# Side-chain replacements in a nanobody against a Sulfurovum leucine-rich repeat protein

Target, a leucine-rich repeat-containing protein from Sulfurovum: MHKQALEKIALCKKKKLTYLDLSGLGLTEVPSELAALIWLETLSLSDNHISDITPLSSLKKLHKLSLSHNRISDLSPLSSHAKMKFLFIQENHITNITPLHHLTALKKVVAHNNHIQDVTSLTSQQNLVYLDLKDNPIQDVNILNTFSNLLVIKI

Starting nanobody, numbered sequentially along the chain: QVKLQESGGGLVQPGGSLRLSCASSVPISSINIMGWYRQAPGKQRELVAGINKSGGIGYADSVKGRFTISRDDAKNTVFLQMNSLTTEDTAVYYCNALILGGRSALHYWGQGTQVTVSS

Here is the predicted structure of the unmutated complex.
């Protein structure tokens, strides 16, 4: 467990900060101490070596989350994050985005450089404005016509 | 194939206004998203404003409150009204049309129109 990450978590907890940046720390796992920071609104874990994001399941107040450039394949810990607006999951090993189905507050999703084929689970994201799916094997883009607010699409 | 022709660029002083037009060779009612992008020297092309066929409109944070996108389906034209211009708005402005079909998302670009804001 990276010592710098624990120090940042402890400071965040002491001061009740709503923002925490744990990017670029060489983390191979999410520190379990992070799960106690239930007030967090913004979290970055980008540029690490993380595969298991289970500790994030308790962080229900997140509006903005970056998981970019990790080794993540399973998004199920995010399935109930109803306040999520900005999600950055690019450069991972993701194939299944059905856990995002109920995240109806999403406005921006950046998911380029994954293995996503099926985007039908996004049909309920009526607030979605920006969607980046570049460098994914997307099978059918016509479902994106059902999004009334979508303005930027990268495929 | 969609052809886009921008017009309305030019030289303007800070605080001034310009109105850009983008004429489409096909009915804009058939285009999923029309947008204005800009590219300043040495920078990447960035979205300025977009309008989709359902009437959704969005703006880059740097232009909110100063720029207005609109469309006229009868004229097959999308407009960008640019007010309170600053030197940071100097760029080539490009019109973009996005058409979704089957397994593809196709972008069509105009040739661009220069906007220069200088005293």
């Amino acid at each position: 467990m990276h010592k710098q990450a624990l120090e940042k978590i402890a400071l965040c907890k002491k001061k009740k900060l709503t923002y925490l940046d744990l990017s670029g720390l060489g983390l191979t796992e999410v520190p379990s101490e992070l799960a106690a920071l239930i007030w967090l609104e913004t979290l970055s874990l980008s540029d690490n070596h993380i595969s298991d994001i289970t500790p994030l399941s308790s962080l229900k107040k997140l509006h903005k989350l970056s998981l970019s450039h990790n080794r993540i394949s399973d998004l199920s810990p995010l399935s109930s994050h109803a306040k999520m607006k900005f999600l950055f999951i690019q450069e991972n090993h993701i194939t299944n985005i059905t856990p995002l189905h109920h995240l109806t507050a999403l406005k921006k999703v950046v998911a380029h450089n994954n293995h996503i084929q099926d985007v039908t689970s996004l049909t309920s994201q009526q607030n979605l404005v920006y969607l980046d799916l570049k460098d994914n094997p997307i099978q059918d883009v016509n479902i994106l016509n059902t999004f009334s607010n979508l303005l930027v699409i990268k495929i | 194939q969609v052809k886009l022709q921008e017009s309305g660029g030019g030289l303007v002083q800070p605080g001034g206004s310009l109105r850009l037009s983008c004429a489409s060779s096909v009915p804009i009612s058939s285009i999923n998203i029309m947008g204005w992008y800009r590219q300043a020297p040495g920078k990447q092309r960035e979205l300025v404003a977009g309008i989709n066929k359902s009437g959704g409109i969005g703006y880059a944070d740097s232009v909110k409150g100063r720029f207005t996108i609109s469309r006229d389906d009868a004229k097959n034209t999308v407009f960008l009204q640019m007010n309170s211009l600053t030197t940071e708005d100097t760029a080539v402005y490009y019109c973009n049309a996005l058409i979704l079909g089957g397994r593809s998302a196709l972008h069509y670009w105009g040739q661009g129109t220069q906007v220069t804001v200088s005293s």

Every structure and outcome described here is a computed prediction, not an experimental measurement.

## 1. Variant H107Y

Variant H107Y shows a predicted gain in affinity. The starting binder, with His107 in CDR3, cannot be placed reliably on the target. Tyr107 lies against target Ile153 and hydrogen-bonds to the backbone of Ile153, Lys154 and Ile155. A ring tipped with a hydroxyl appears to suit this stretch, which offers both a nonpolar side chain and accessible backbone. H107Y becomes the running best.

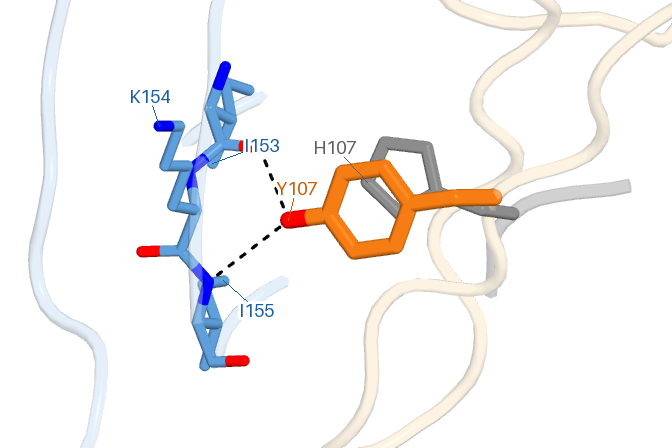
H107Y beside target Ile153, Lys154 and Ile155, with the old side chain in gray, the new one in orange and target residues in blue. Each close-up shows one of several predicted models, with close polar atoms joined by dashes; some don't hold up in repeat predictions, and the text doesn't count them.

## 2. Variant Y107F

The Y107F variant is predicted to bind more weakly than the running best. Phenylalanine keeps the ring but lacks the hydroxyl for bonding to the target backbone, and the binder no longer has a well-defined placement. This suggests that the hydroxyl helps anchor the complex. Tyr107 stays.

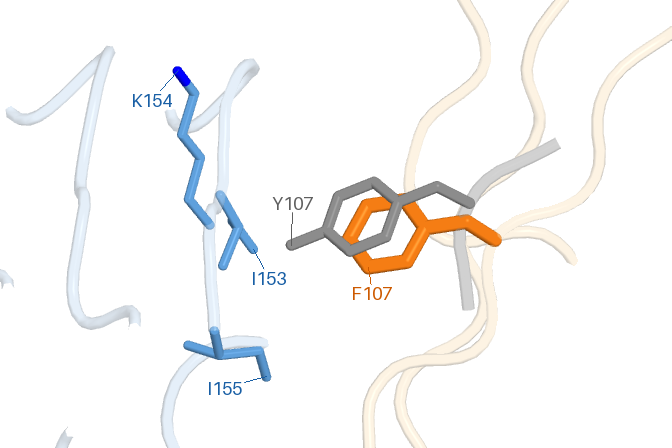
Y107F with target Ile153, Lys154 and Ile155.

## 3. Variant S54L

Modelled binding after S54L is stronger. Ser54, in CDR2, makes no lasting contact with the target, whereas Leu54 rests against target Thr146 and Ser148. The larger, nonpolar side chain probably covers surface that serine cannot reach. Leu54 joins Tyr107 in the running best.

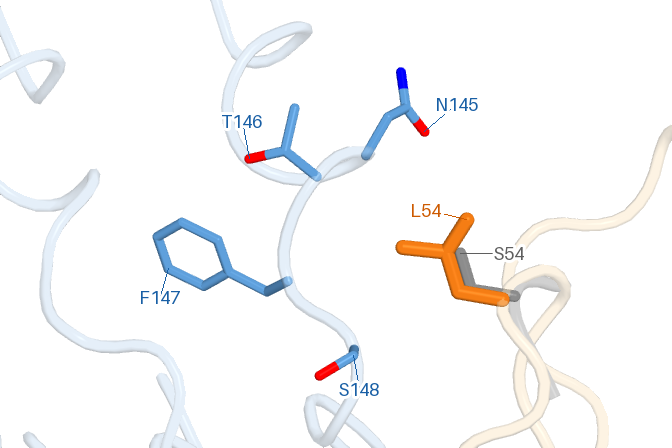
S54L beside the target segment from Asn145 to Ser148.

## 4. Variant I51V

In terms of predicted binding, I51V is neither a gain nor a loss. Ile51 of CDR2 only grazes target Leu151, and valine does the same. Removing one carbon from so marginal a contact seems to matter little. The running best keeps Ile51.

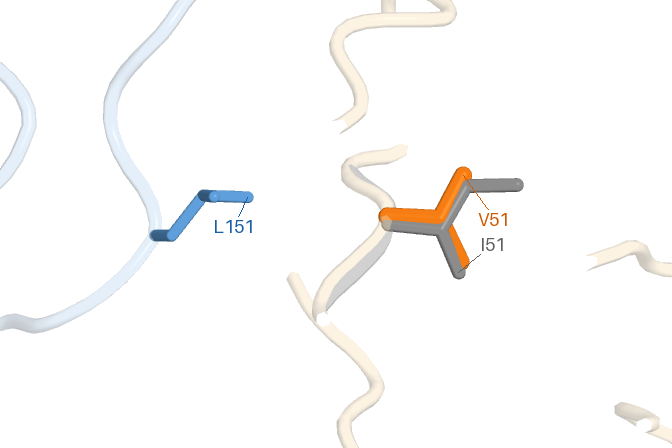
I51V near target Leu151.

## 5. Variant Y107W

The Y107W variant is expected to lose affinity for the target. Tryptophan preserves the contact with target Ile153, but the hydrogen bonds from Tyr107 to the backbone of Ile153 and Ile155 disappear. Like phenylalanine, it implies that an aromatic surface is not enough without a suitably placed polar group. Tyr107 is retained.

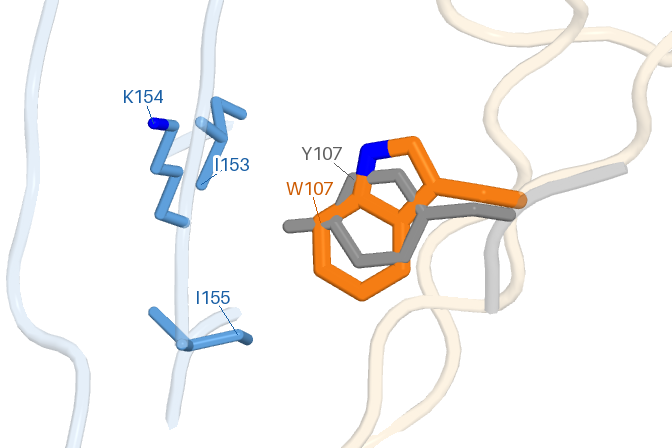
Y107W with target Ile153, Lys154 and Ile155.

## 6. Variant G101L

G101L leaves computed binding level with the running best. Gly101, in CDR3, brushes target Val141, while leucine finds no consistent partner. Added nonpolar bulk presumably offers little when it does not meet the target. Gly101 stays.

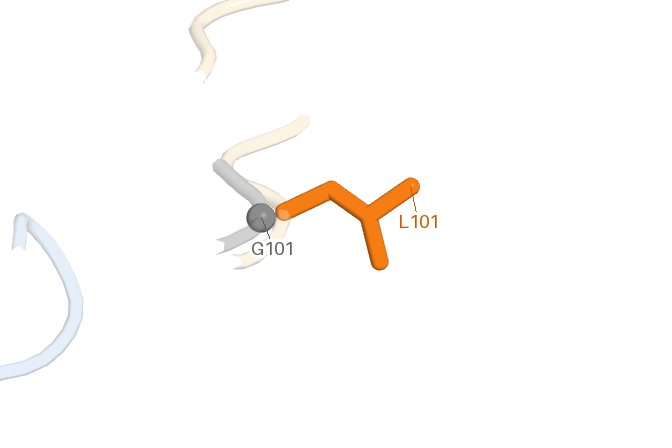
G101L, with no target residue close enough to be drawn.

## 7. Variant L54Q

Variant L54Q shows a predicted loss in affinity. Glutamine hydrogen-bonds to the backbone of target Asn145 but gives up leucine's contacts with Thr146 and Ser148. Binder Leu100 also loses contact with target Val141. The new bond apparently fails to repay the lost packing, perhaps because a polar group must shed water to form it. Leu54 is kept.

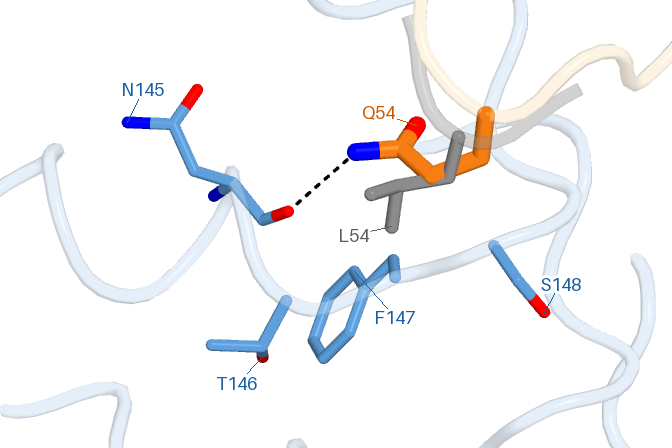
L54Q beside the target segment from Asn145 to Ser148.

## 8. Variant L100Y/G101L

The L100Y/G101L variant is modelled as a weaker binder than the running best. In CDR3, Tyr100 keeps leucine's contacts with target Val141, Leu144 and Ile153 and adds Asn145, while Leu101 again has no regular partner. Elsewhere, binder Ile33 loses contact with target Ile153.

Two enlarged neighbors may shift the loop unfavorably. Although G101L alone is neutral, this variant cannot separate an effect of tyrosine from an effect of the pair. Neither replacement is carried forward.

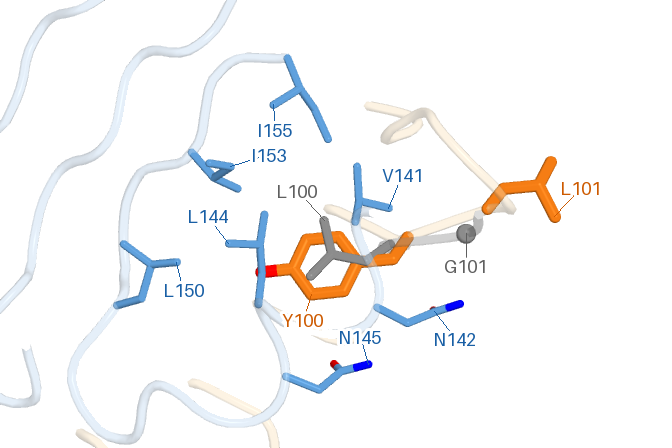
L100Y/G101L with nearby target residues, including Val141, Leu144, Asn145 and Ile153.

## 9. Variant G56W

Predicted binding after G56W is much weaker. Gly56, in CDR2, lightly touches target Ser148 and Leu151; with tryptophan there, no dependable binding arrangement emerges. The large ring may not fit, or the loop may need a backbone conformation that glycine adopts most easily. Gly56 stays.

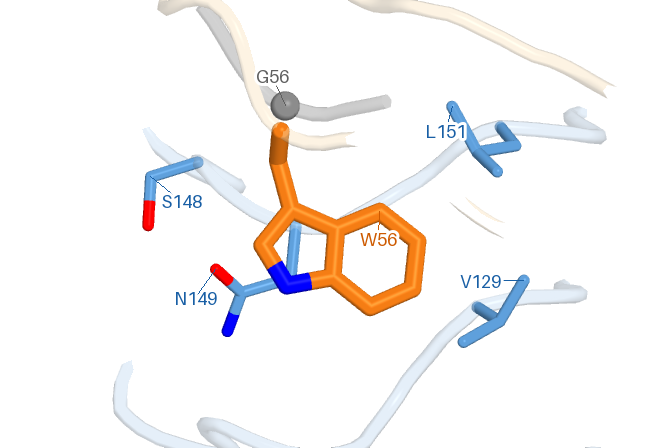
G56W with target Val129, Ser148, Asn149 and Leu151.

## 10. Variant R103Q

For computed binding, R103Q is neither an advance nor a setback. Arg103 of CDR3 lies against target Gln139. Glutamine keeps that contact and adds a hydrogen bond to the same residue's backbone, without evident benefit. The positive charge appears dispensable, but the running best retains Arg103.

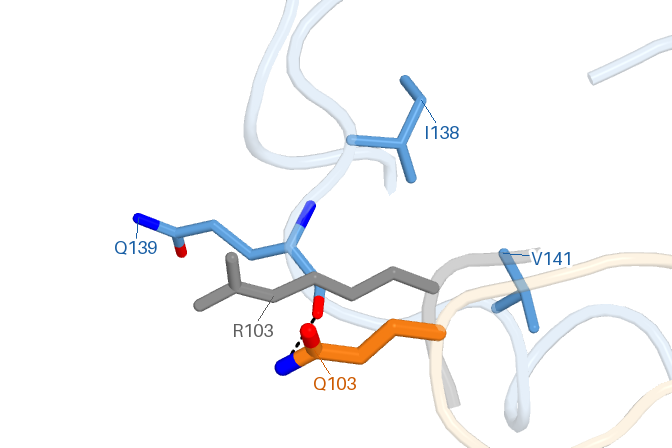
R103Q near target Ile138, Gln139 and Val141.

## 11. Variant R103N

The R103N variant is expected to keep the affinity of the running best. The shorter asparagine only skims target Gln139 and Val141, in place of arginine's fuller contact with Gln139. Together with the glutamine result, this suggests that the side chain here contributes little. Arg103 remains.

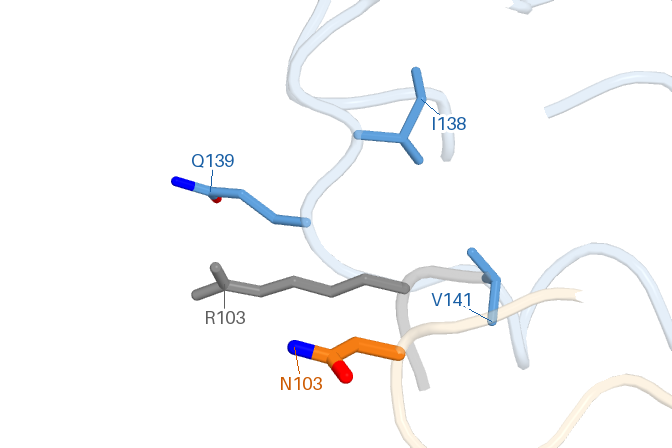
R103N near target Ile138, Gln139 and Val141.

## 12. Variant I33L

I33L sends predicted binding far below the running best. Ile33, in CDR1, sits against target Leu151 and Ile153, and with leucine the binder's position becomes uncertain. The two side chains match in size and are both nonpolar, but isoleucine branches closer to the backbone. Shape is therefore the likely requirement, and Ile33 is kept.

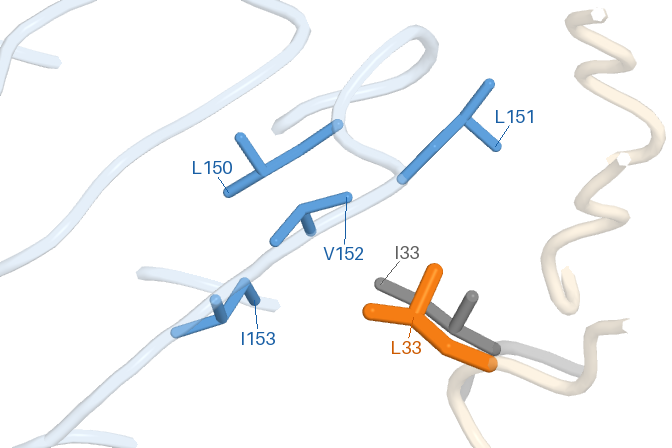
I33L beside the target segment from Leu150 to Ile153.

## 13. Variant L98V/G102R

Variant L98V/G102R shows a large predicted gain in affinity. Both positions lie in CDR3. Arg102 preserves glycine's backbone-to-backbone hydrogen bond with target Val141 and adds a salt bridge to Asp140. Val98 makes only slight contact with target Ile153, where leucine packs more fully. Meanwhile, binder Ile33 trades target Ile153 for Leu150, and binder Leu100 leaves target Val141.

Charge pairing is a plausible benefit, but so is a resettling of the interface around the smaller valine. Neither replacement is tested alone, so the credit belongs to the pair, and both enter the running best.

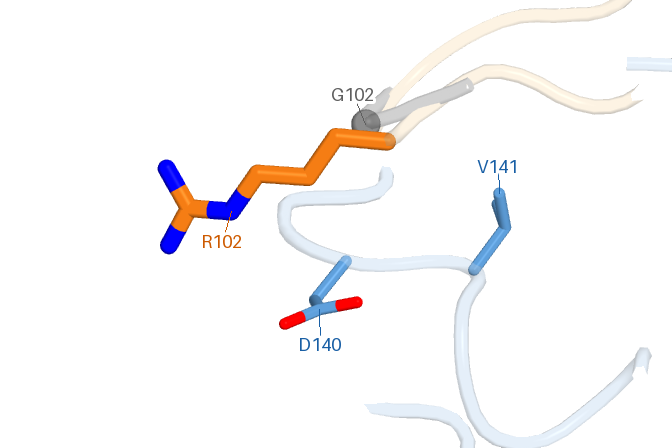
G102R with target Asp140 and Val141.

## 14. Variant G56P

Modelled binding after G56P is far weaker. Proline replaces glycine's light touch with firmer contacts to target Ser148 and Asn149. Binder Asn52 gains contact with target Ser148 and binder Leu100 with Asn145, while binder Arg103 stops resting against target Gln139.

These contacts do not explain so large a loss. Since proline and tryptophan both fare badly, the loop may depend on glycine's small size or backbone freedom. Gly56 stays.

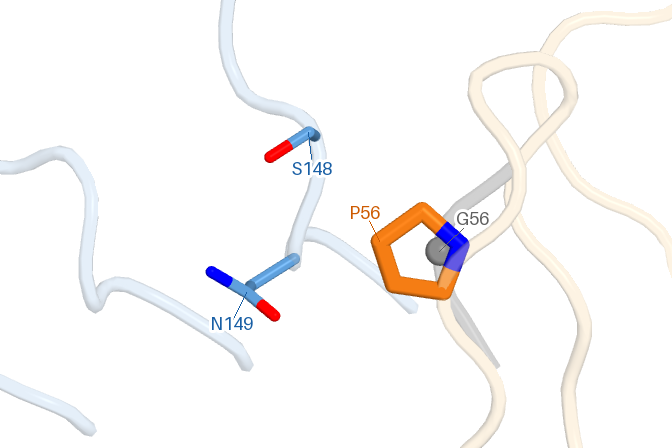
G56P beside target Ser148 and Asn149.

## 15. Variant L100Y

In terms of predicted binding, L100Y is an improvement over the running best. Leu100 contacts target Leu144 and Ile153, whereas Tyr100 lies against Leu144 and Asn145. Binder Leu54 also loses contact with target Thr146.

The broad ring may fit the target helix better, though the contacts alone do not settle this. The contrast with variant 8 suggests that context matters: here Gly101 is intact, and Val98 and Arg102 are present. Tyr100 is carried forward.

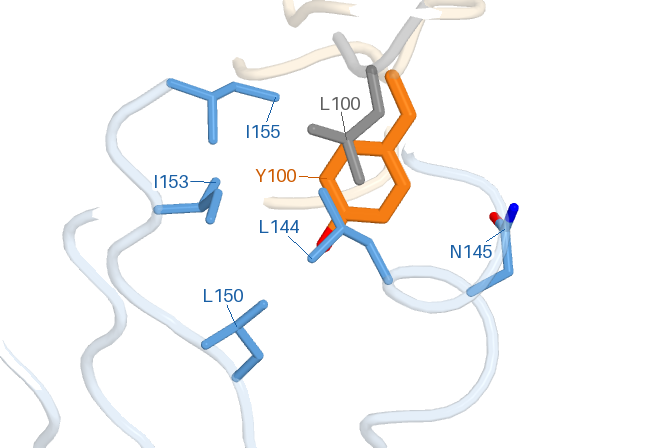
L100Y with nearby target residues, including Leu144, Asn145 and Ile153.

## The final design

The best design overall is S54L/L98V/L100Y/G102R/H107Y. It is predicted to bind far better than the starting nanobody, with a confidently modelled interface.

Final sequence: QVKLQESGGGLVQPGGSLRLSCASSVPISSINIMGWYRQAPGKQRELVAGINKLGGIGYADSVKGRFTISRDDAKNTVFLQMNSLTTEDTAVYYCNAVIYGRRSALYYWGQGTQVTVSS

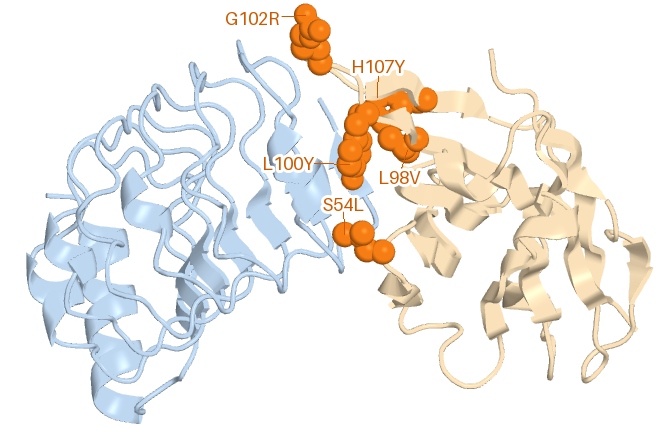
The final complex, with the target in pale blue, the binder in pale orange and side chains that differ from the start as orange spheres.

## What this target wants from a binder

The predictions favor a binder that combines backbone hydrogen bonds with closely fitted nonpolar contacts along target residues 139 to 155. Binder position 107 needs tyrosine, which bonds to the backbone of target Ile153 and Ile155. Position 33 favors isoleucine against target Leu150 and Leu151, and position 54 favors leucine against Ser148.

In CDR3, the predictions favor Val98 and Arg102 together, and Tyr100 against target Leu144 and Asn145 in that setting. Arg102 keeps its backbone bond with target Val141 in the final model, but the Asp140 salt bridge is not among the final contacts.

Binder Asn32 hydrogen-bonds to target Asn145, and binder Asn52 to the backbone of Ser148 and Leu150. Framework Leu47 meets target Val152, and binder Ala105 meets target Ile155. These four positions are untested, so their preferences remain open.

Binder positions 51, 101 and 103 tolerate the single replacements tried, without predicted benefit. The predictions argue against phenylalanine or tryptophan at 107, glutamine at 54, and L100Y/G101L in the background tested. Above all, they favor keeping Ile33 over leucine and Gly56 over tryptophan or proline.